# Fitting a helical minibinder to a Nocardia DUF4254 protein

The starting design is a 66-residue minibinder with three helices, and it has no reliably predicted position on its target, a DUF4254 domain-containing protein from Nocardia. All structures and binding outcomes here are computed predictions, not measurements.

Target sequence: MPTERHTPILARSSQMTAAARQDVSLSGPDSRLPRIPDWHELCAAFRGVTGHNPADHLITRWAQALAHLHRTRRVIPERAAEVDRRRDDVVALIDNWVSTHIQPRCGTERMGPAVDALAAAYVDAELTLAAAEHASEPAVHEAWIHVSALAVGWADLITEVVDGQPPPPRPTGRATPKHP

Starting binder sequence: SLEAFFRKMAAPIDFLEIQAERLDEQGSPKSKEDARKLREFAKKLRALYDARDAKGLMKVIREYYA

Predicted structure:
């Protein structure tokens, strides 16, 4: 008797399998579609805790690279032009990944820039904390509040891209009610 | 809305805990004391968040920040 254990319950991703015919309804269940890392995973990548492994999610690895580039920009300002070109390339890689794997209808060109902005804010907050004599300084707190606002924005973008795509328009013969 | 307010408050509380970790990594006695204070603040906010007490959250934040 085969047991279809949902054993990879804690696993973030799973392969599309023989059940792939239910593509729309799969958006609700466990990871049958490619996942997008949440802001907690992005921040772990900014800290260098994750994002080094070839097995890590590509966006997580690219987030780690963006944080490194932002640190380089702050520490070695004379390399800013080179860093900015590399950041543009990474942003484009993120946007391309989302376009290719999620196929969203709207808002997708903002995902790469959102990761870049979050990385920049995170690095700024780290450096502000490191330069401060006291962690209670308002500038330190304000920097981390800014990071948290961008993290909420990232969570909202994921929801919009993954769950909030509008249904396709129906053929115009008859109007139907909104799907309750 | 109230649900949107609480959804937006989770990240600031989590980031206070991250800030405390960074202070601990600095290693000085002052940085570790600051980390302890931040963890106490985050713990107060987390409890009020879990109780869905929006007025309590804003009061504690204003008092800490003032």
């Amino acid at each position: 008797m085969p047991t279809e254990r949902h054993t990879p319950i804690l696993a973030r991703s799973s392969q599309m399998t023989a059940a792939a015919r239910q593509d729309v309804s799969l958006s609700g269940p466990d990871s049958r579609l490619p996942r997008i890392p949440d802001w907690h995973e992005l921040c772990a990548a900014f800290r260098g805790v994750t994002g080094h492994n070839p097995a890590d999610h590509l966006i997580t690895r690219w987030a780690q690279a963006l944080a490194h580039l932002h640190r380089t920009r702050r520490v070695i300002p004379e390399r800013a032009a080179e860093v900015d070109r590399r950041r543009d390339d990474v942003v484009a890689l993120i946007d391309n990944w989302v376009s290719t794997h999620i196929q969203p209808r709207c808002g997708t060109e903002r995902m790469g820039p959102a990761v870049d902005a979050l990385a920049a804010a995170y690095v700024d907050a780290e450096l502000t904390l490191a330069a401060a004599e006291h962690a209670s300084e308002p500038a330190v707190h304000e920097a981390w509040i800014h990071v948290s606002a961008l993290a909420v924005g990232w969570a909202d973008l994921i929801t919009e891209v993954v769950d909030g795509q509008p249904p396709p328009p129906r053929p115009t013969g008859r109007a139907t009610p909104k799907h309750p | 809305s109230l649900e949107a307010f609480f959804r937006k408050m989770a990240a600031p509380i989590d980031f206070l805990e991250i800030q405390a970790e960074r202070l601990d990594e600095q290693g000085s006695p002052k940085s570790k004391e600051d980390a302890r204070k931040l963890r106490e603040f985050a713990k107060k906010l987390r409890a009020l968040y879990d109780a869905r007490d929006a007025k309590g959250l804003m009061k504690v934040i204003r008092e800490y920040y003032a």

Each step makes one or more substitutions in the reference, meaning the best binder so far, and is compared with it.

## The faces of helices 1 and 2

What happens when alanine 11 changes to valine, proline 12 to alanine and tyrosine 64 to phenylalanine?

The design scores far above the start and becomes the reference. It now has a defined pose. On binder helix 1, Val11 rests against the target's Trp39, Ser148 and Val152, and Ala12 grazes that same serine. On helix 3, Phe64 meets the target's Ser136. Removing a proline may steady the helix, and valine adds nonpolar surface, but the step does not separate these effects.

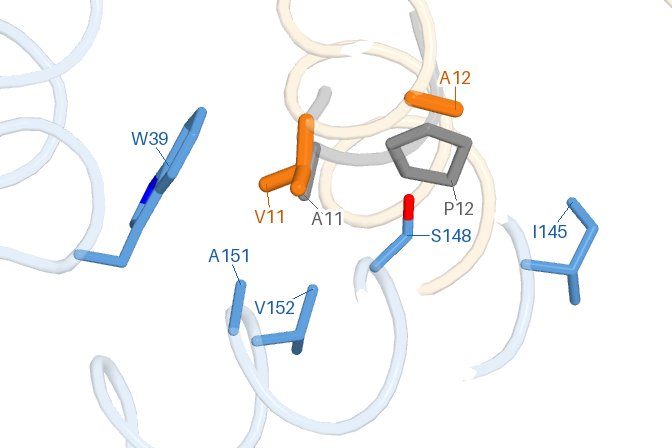
Alanine 11 to valine and proline 12 to alanine near the target's Trp39, Ser148 and Val152, with old side chains gray, new ones orange and target residues blue. The close-ups each come from a single predicted structure, whose polar contacts are dashed; some don't hold up in repeat predictions, and the text doesn't count them.

How does the binder respond to changing lysine 30 to tyrosine?

It scores below the reference, so the lysine stays. Lys30, on binder helix 2, donates a hydrogen bond to the backbone of the target's Glu133, whereas tyrosine finds no lasting partner. The binder's Arg22 also stops leaning on the target's Glu126. A flexible chain ending in an amine probably reaches this loop more easily than a rigid ring.

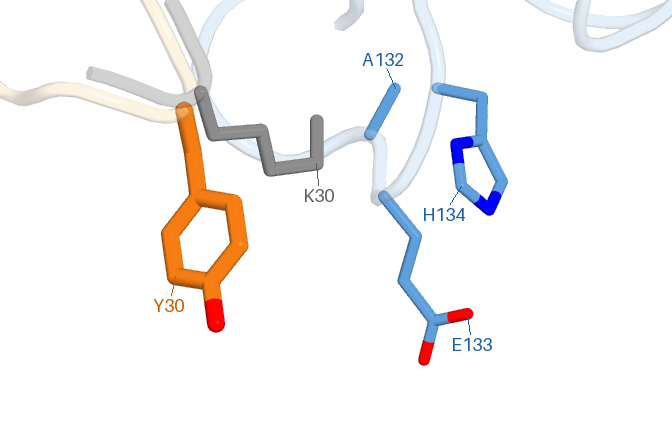
Lysine 30 to tyrosine, beside the target's Ala132, Glu133 and His134.

What does a charge reversal, arginine 7 to glutamate, do?

This variant scores far below the reference. Arg7, early in binder helix 1, forms a salt bridge with the target's Asp156, and with glutamate there the binder can no longer be placed reliably. The likely cause is that an attraction becomes a repulsion between acids.

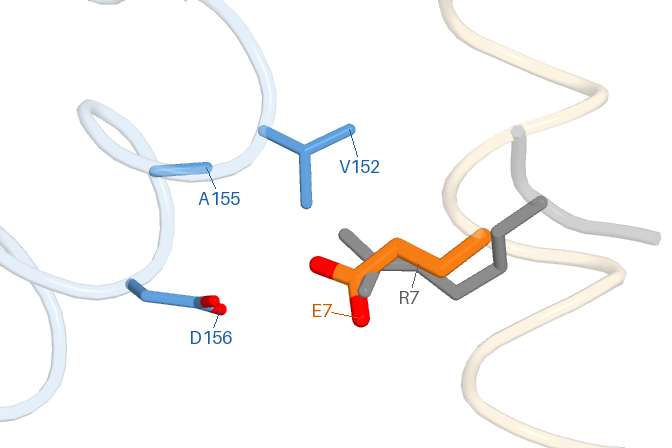
Arginine 7 to glutamate, with the target's Val152, Ala155 and Asp156.

What about valine 11 to tryptophan, arginine 22 to isoleucine and leucine 38 to tyrosine?

Together they score far below the reference and leave the pose uncertain. In the reference, the binder's Val11 fits against the target's Trp39, its Arg22 pairs with the target's Glu126, and its Leu38 touches the target's Ala135. Tryptophan may be too large for the space valine fills, although any of the substitutions could be responsible.

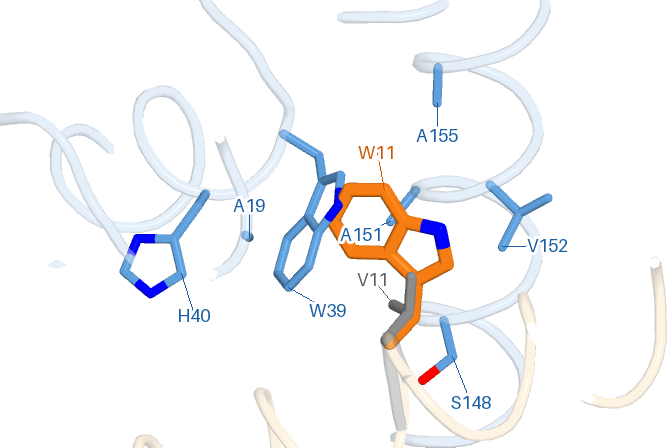
Valine 11 to tryptophan, overlaid on the earlier pose, near the target's Trp39, Ser148 and Val152.

What follows from valine 11 to alanine, isoleucine 18 to glycine and lysine 30 to glutamate?

The result scores far below the reference, with no dependable pose. The step trims the binder's Val11, removes the Ile18 side chain that lies against the target's Tyr122, and takes away the amine that bonds to the target's Glu133 backbone. Glycine also tends to loosen helices, so several costs may add up.

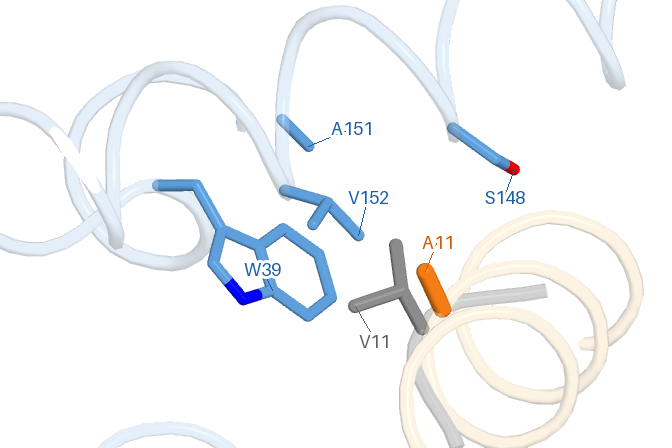
Valine 11 to alanine, overlaid on the earlier pose, with the target's Trp39, Ser148, Ala151 and Val152.

## The target's loop and the middle of binder helix 1

What is the effect of aspartate 34 to glutamate?

It scores far above the reference and is carried forward. Asp34, on binder helix 2, simply rests against the target's Ala135. Glu34 lies against the target's His134 and hydrogen bonds both to that residue and to the Ala135 backbone. The charge is unchanged, so the extra methylene presumably supplies the reach for these bonds.

Binder helix 1 gains contacts too: Ile18 meets the target's Trp144, while Arg22 touches the target's Arg47 and Glu25 forms a salt bridge with it.

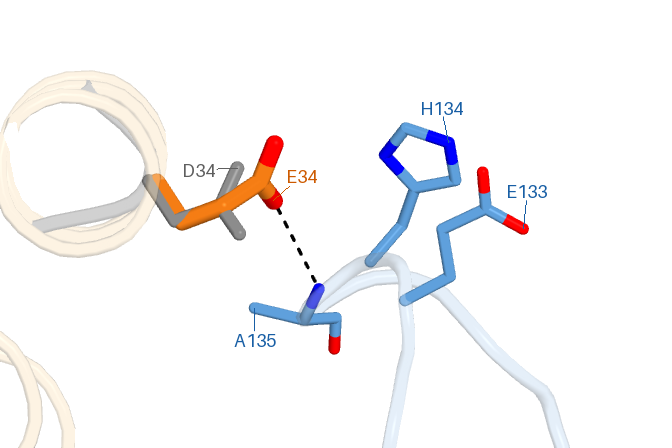
Aspartate 34 to glutamate, beside the target's Glu133, His134 and Ala135.

How do phenylalanine 15 to tryptophan, glutamate 21 to isoleucine and glutamate 25 to leucine fare?

They score far below the reference. The binder's Phe15 nestles among the target's Trp39, Cys43, Trp144, Val147, Ser148 and Ala151. Tryptophan instead lies against the target's Tyr122, Ala125 and Trp144, and the binder moves. Both glutamates give up salt bridges with the target's Arg47, and their replacements make no stable contact. The larger ring, the lost charges or both may account for the drop.

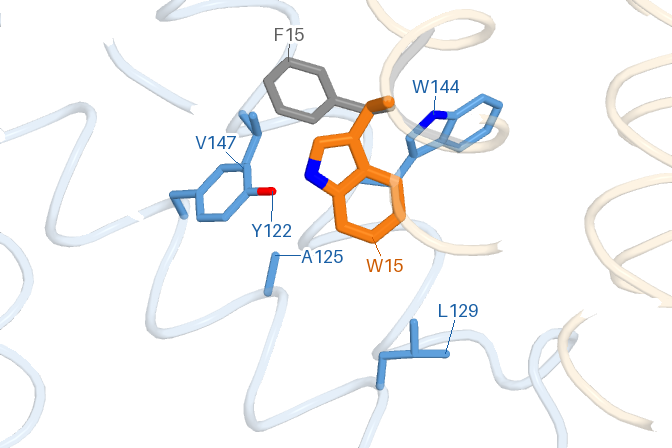
Phenylalanine 15 to tryptophan, with the old binder overlaid on the new pose, near the target's Tyr122, Ala125 and Trp144.

What comes of arginine 7 to methionine, leucine 23 to arginine and leucine 38 to glutamine?

The design scores far below the reference and has no clear placement. Methionine cannot keep the salt bridge to the target's Asp156, and polar side chains replace the leucines that cover the target's Leu129 and Ala135. This agrees with the earlier loss of the binder's Arg7, though that effect is not isolated here.

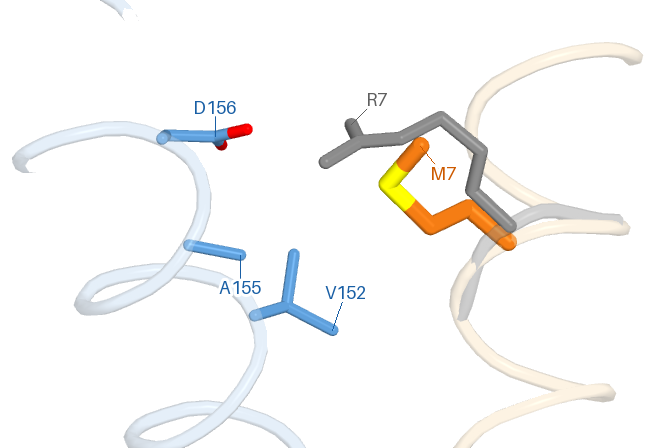
Arginine 7 to methionine, overlaid on the earlier pose, with the target's Val152, Ala155 and Asp156.

And aspartate 14 to glycine, leucine 23 to phenylalanine and glutamate 34 to aspartate?

This set scores far below the reference, again without a trustworthy pose. It removes the side chain that the binder's Asp14 lays against the target's Trp39, enlarges the one facing the target's Leu129, and undoes the lengthening at binder position 34. Each is a plausible contributor.

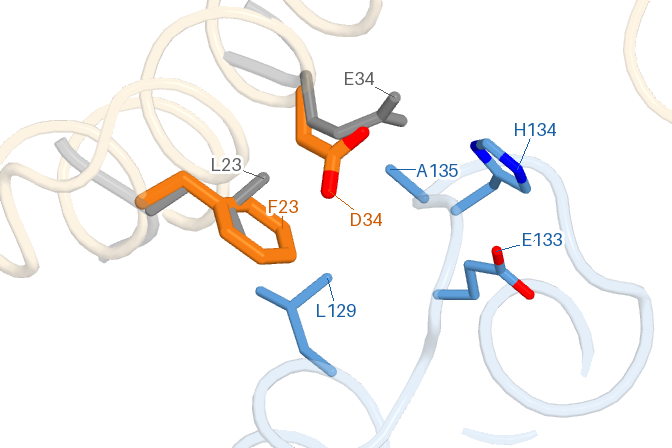
Leucine 23 to phenylalanine and glutamate 34 to aspartate, overlaid on the earlier pose, near the target's Leu129, His134 and Ala135.

Where do aspartate 14 to asparagine, phenylalanine 15 to leucine and leucine 38 to tyrosine leave the design?

It scores far below the reference, in an altered pose. The binder's Asn14 still touches the target's Trp39. Its Leu15 meets the target's Trp144 and makes a backbone hydrogen bond to Ser148 there, but misses the rest of the pocket. The binder's Tyr38 has no steady partner, and its Gln19 and Leu23 leave the target's Leu129. The loss of packing across the site probably matters more than the added bond.

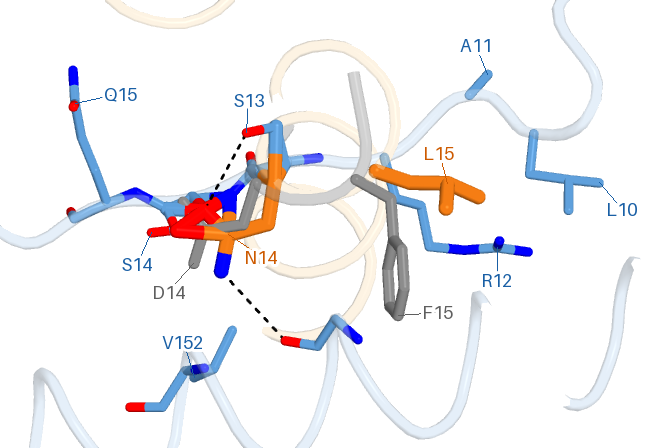
Phenylalanine 15 to leucine and aspartate 14 to asparagine, with the old binder overlaid on the new pose, near the target's Leu10 through Gln15, Ser148 and Val152.

## Around the target's His40, Arg47 and Leu129

What happens with lysine 8 to valine, aspartate 14 to glutamate and arginine 22 to leucine?

The variant scores above the reference and takes its place. Where the binder's Lys8 only brushes the target's Val152, Val8 sits against the target's Ser148. The binder's Glu14 keeps the contact with the target's Trp39 and extends to hydrogen bond with neighboring His40.

The binder's Leu22 trades a salt bridge to the target's Glu126 for nonpolar contact with the target's Leu129 and Trp144, and removes a positive charge from beside the target's Arg47. Any of these changes could help.

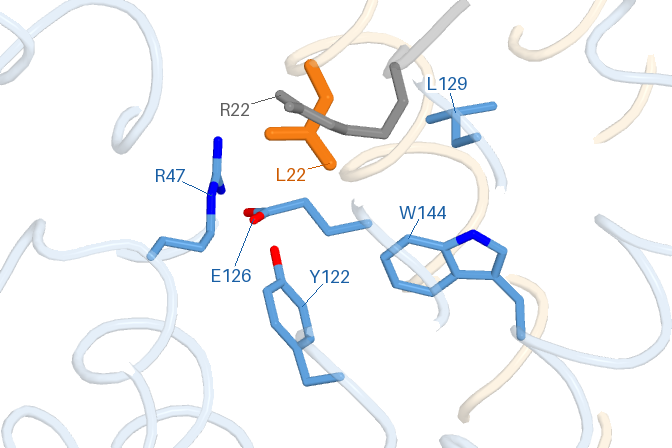
Arginine 22 to leucine, among the target's Arg47, Glu126, Leu129 and Trp144.

What does changing leucine 22 to alanine do?

It scores about level with the reference, which keeps its leucine. Alanine only skims the target's Leu129 and no longer reaches Trp144, and the binder's Glu21 loses its salt bridge to the target's Arg47. Leucine's packing therefore seems dispensable, so the previous gain may come from removing arginine or from the accompanying substitutions.

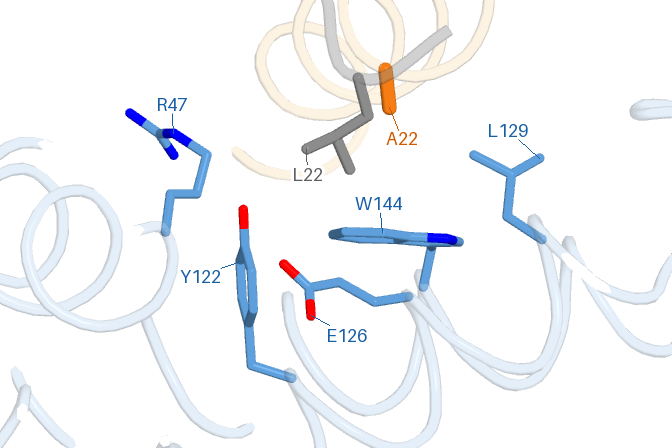
Leucine 22 to alanine, with the target's Arg47, Leu129 and Trp144.

How about arginine 7 to asparagine, leucine 23 to valine and tyrosine 65 to leucine?

The combination scores far below the reference. The binder's Asn7 makes no salt bridge to the target's Asp156, while its Val23 still touches the target's Leu129. On binder helix 3, Leu65 retains the target's His141 but loses Ser136. Every step that replaces the binder's Arg7 has fared badly, which makes the missing bridge a likely factor.

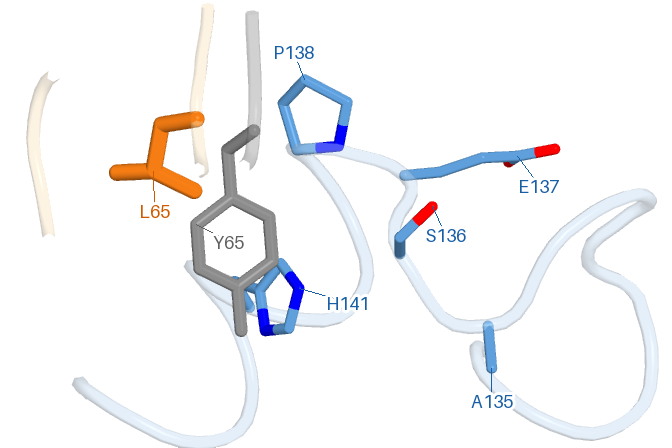
Tyrosine 65 to leucine, near the target's Ser136, Pro138 and His141.

What changes with isoleucine 18 to tryptophan?

The design scores about the same as the reference, and isoleucine stays. The binder's Ile18 touches the target's Arg47, whereas tryptophan also spreads over the target's His40, Cys43, Ala44 and Tyr122. The binder's Glu14 loses its packing against that histidine, which may offset the gain. A broader footprint does not guarantee stronger predicted binding.

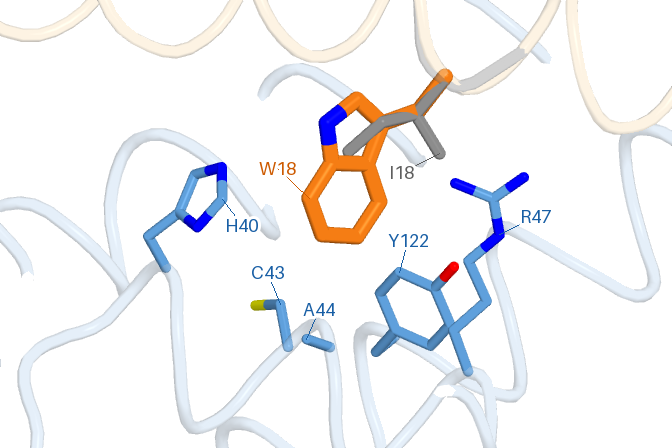
Isoleucine 18 to tryptophan, with the old binder overlaid on the new pose, near the target's His40, Cys43, Arg47 and Tyr122.

How does glutamate 21 to lysine compare?

It scores roughly even with the reference and is not adopted. A salt bridge with the target's Arg47 gives way to neighboring positive charges, while the binder's Leu22 gains contact with the target's Glu126. The contacts do not readily explain this tolerance, though the binder's Glu25 remains available to pair with the arginine.

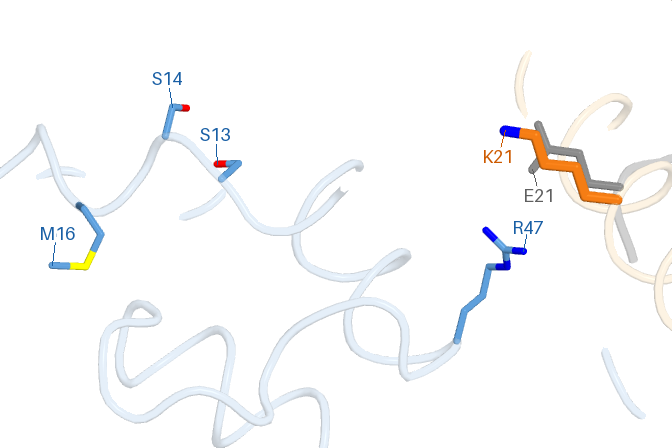
Glutamate 21 to lysine, beside the target's Ser13, Ser14, Met16 and Arg47.

## Binder positions 15 and 34

What results from phenylalanine 15 to valine, glutamate 25 to leucine and glutamate 34 to phenylalanine?

This design scores far below the reference, and the binder repositions. Its Val15 reaches only the target's Trp39 and Trp144, and its Leu25 cannot pair with the target's Arg47. Its Phe34 lies across the target's Leu129 and Ala132 through Ala135, but without glutamate's hydrogen bonds. The added nonpolar contact apparently fails to make up for the combined losses.

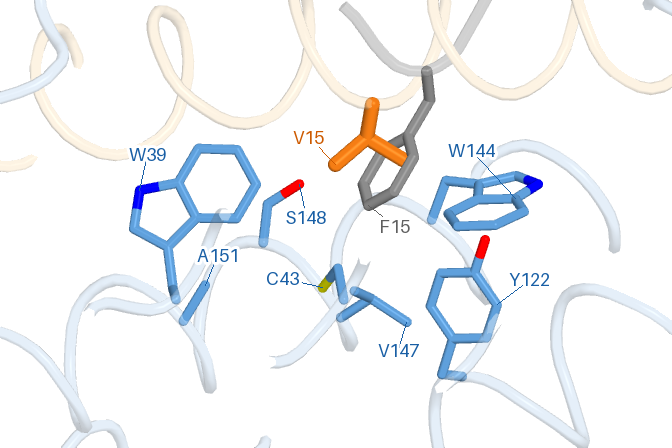
Phenylalanine 15 to valine, among the target's Trp39, Cys43, Trp144 and Ser148.

What about methionine 9 to glutamine, phenylalanine 15 to asparagine and glutamate 34 to aspartate?

The variant scores on a par with the reference, which is retained. The binder's Gln9 just reaches the target's Ile145, where methionine has no stable contact. Its Asn15 gives up much of the ring's packing but touches the target's Trp144 and hydrogen bonds to Ser148. Its Asp34 keeps the bond to the target's Ala135 backbone while losing His134.

The new hydrogen bond may compensate in part. In this combination, neither Phe15 nor Glu34 is essential to the binder.

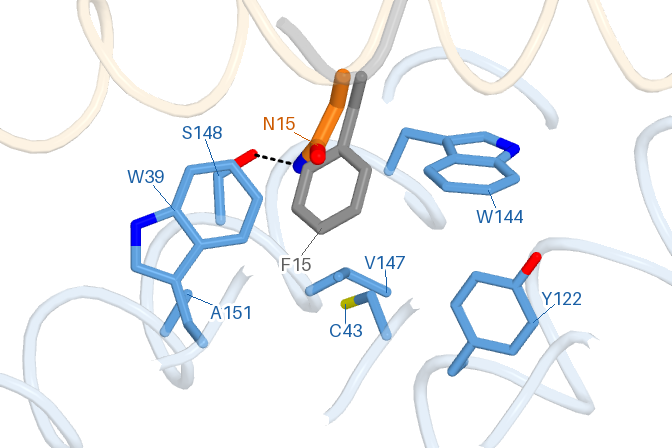
Phenylalanine 15 to asparagine, among the target's Trp39, Tyr122, Trp144 and Ser148.

## The whole interface

The best design scores far above the start and has a confidently predicted interface. It carries lysine 8 to valine, alanine 11 to valine, proline 12 to alanine, aspartate 14 to glutamate, arginine 22 to leucine, aspartate 34 to glutamate and tyrosine 64 to phenylalanine.

Final binder sequence: SLEAFFRVMAVAIEFLEIQAELLDEQGSPKSKEEARKLREFAKKLRALYDARDAKGLMKVIREFYA

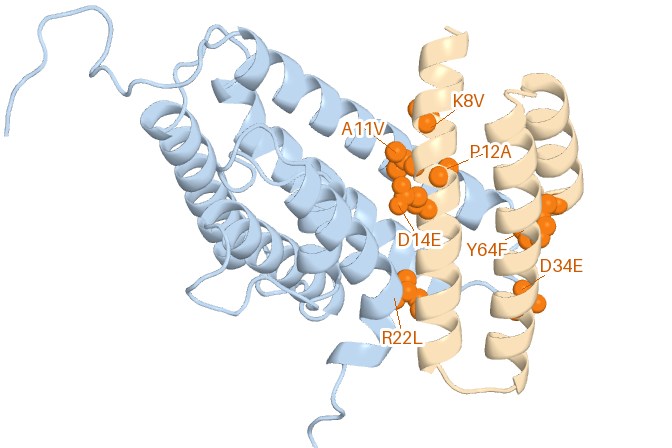
The final complex, with the target pale blue, the binder pale orange and side chains that differ from the start as orange spheres.

The predictions favor a binder whose first helix carries most of the interface. That helix does best with arginine at position 7 facing the target's Asp156, compact nonpolar residues at 8, 11 and 12 around the target's Ser148, and glutamate at 14 reaching the target's His40, although only the arginine is tested alone. Phenylalanine at binder position 15 fills the pocket between the target's Trp39 and Trp144, and a hydrogen-bonding asparagine is tolerated in one combination. Binder positions 18, 21 and 22 allow some variation.

On binder helix 2, the predictions favor long polar side chains, Lys30 and Glu34, that hydrogen bond to the target's loop from Glu133 to Ala135. The binder's Leu38 and the aromatic rings at its positions 64 and 65 pack nearby.

The clearest things to avoid are an acid at binder position 7 and tyrosine at 30. With less certainty, because the substitutions come in groups, the predictions also disfavor proline or glycine within helix 1, tryptophan at 11, tryptophan, leucine or valine at 15, and replacing the binder's Leu23, Glu25 or Leu38.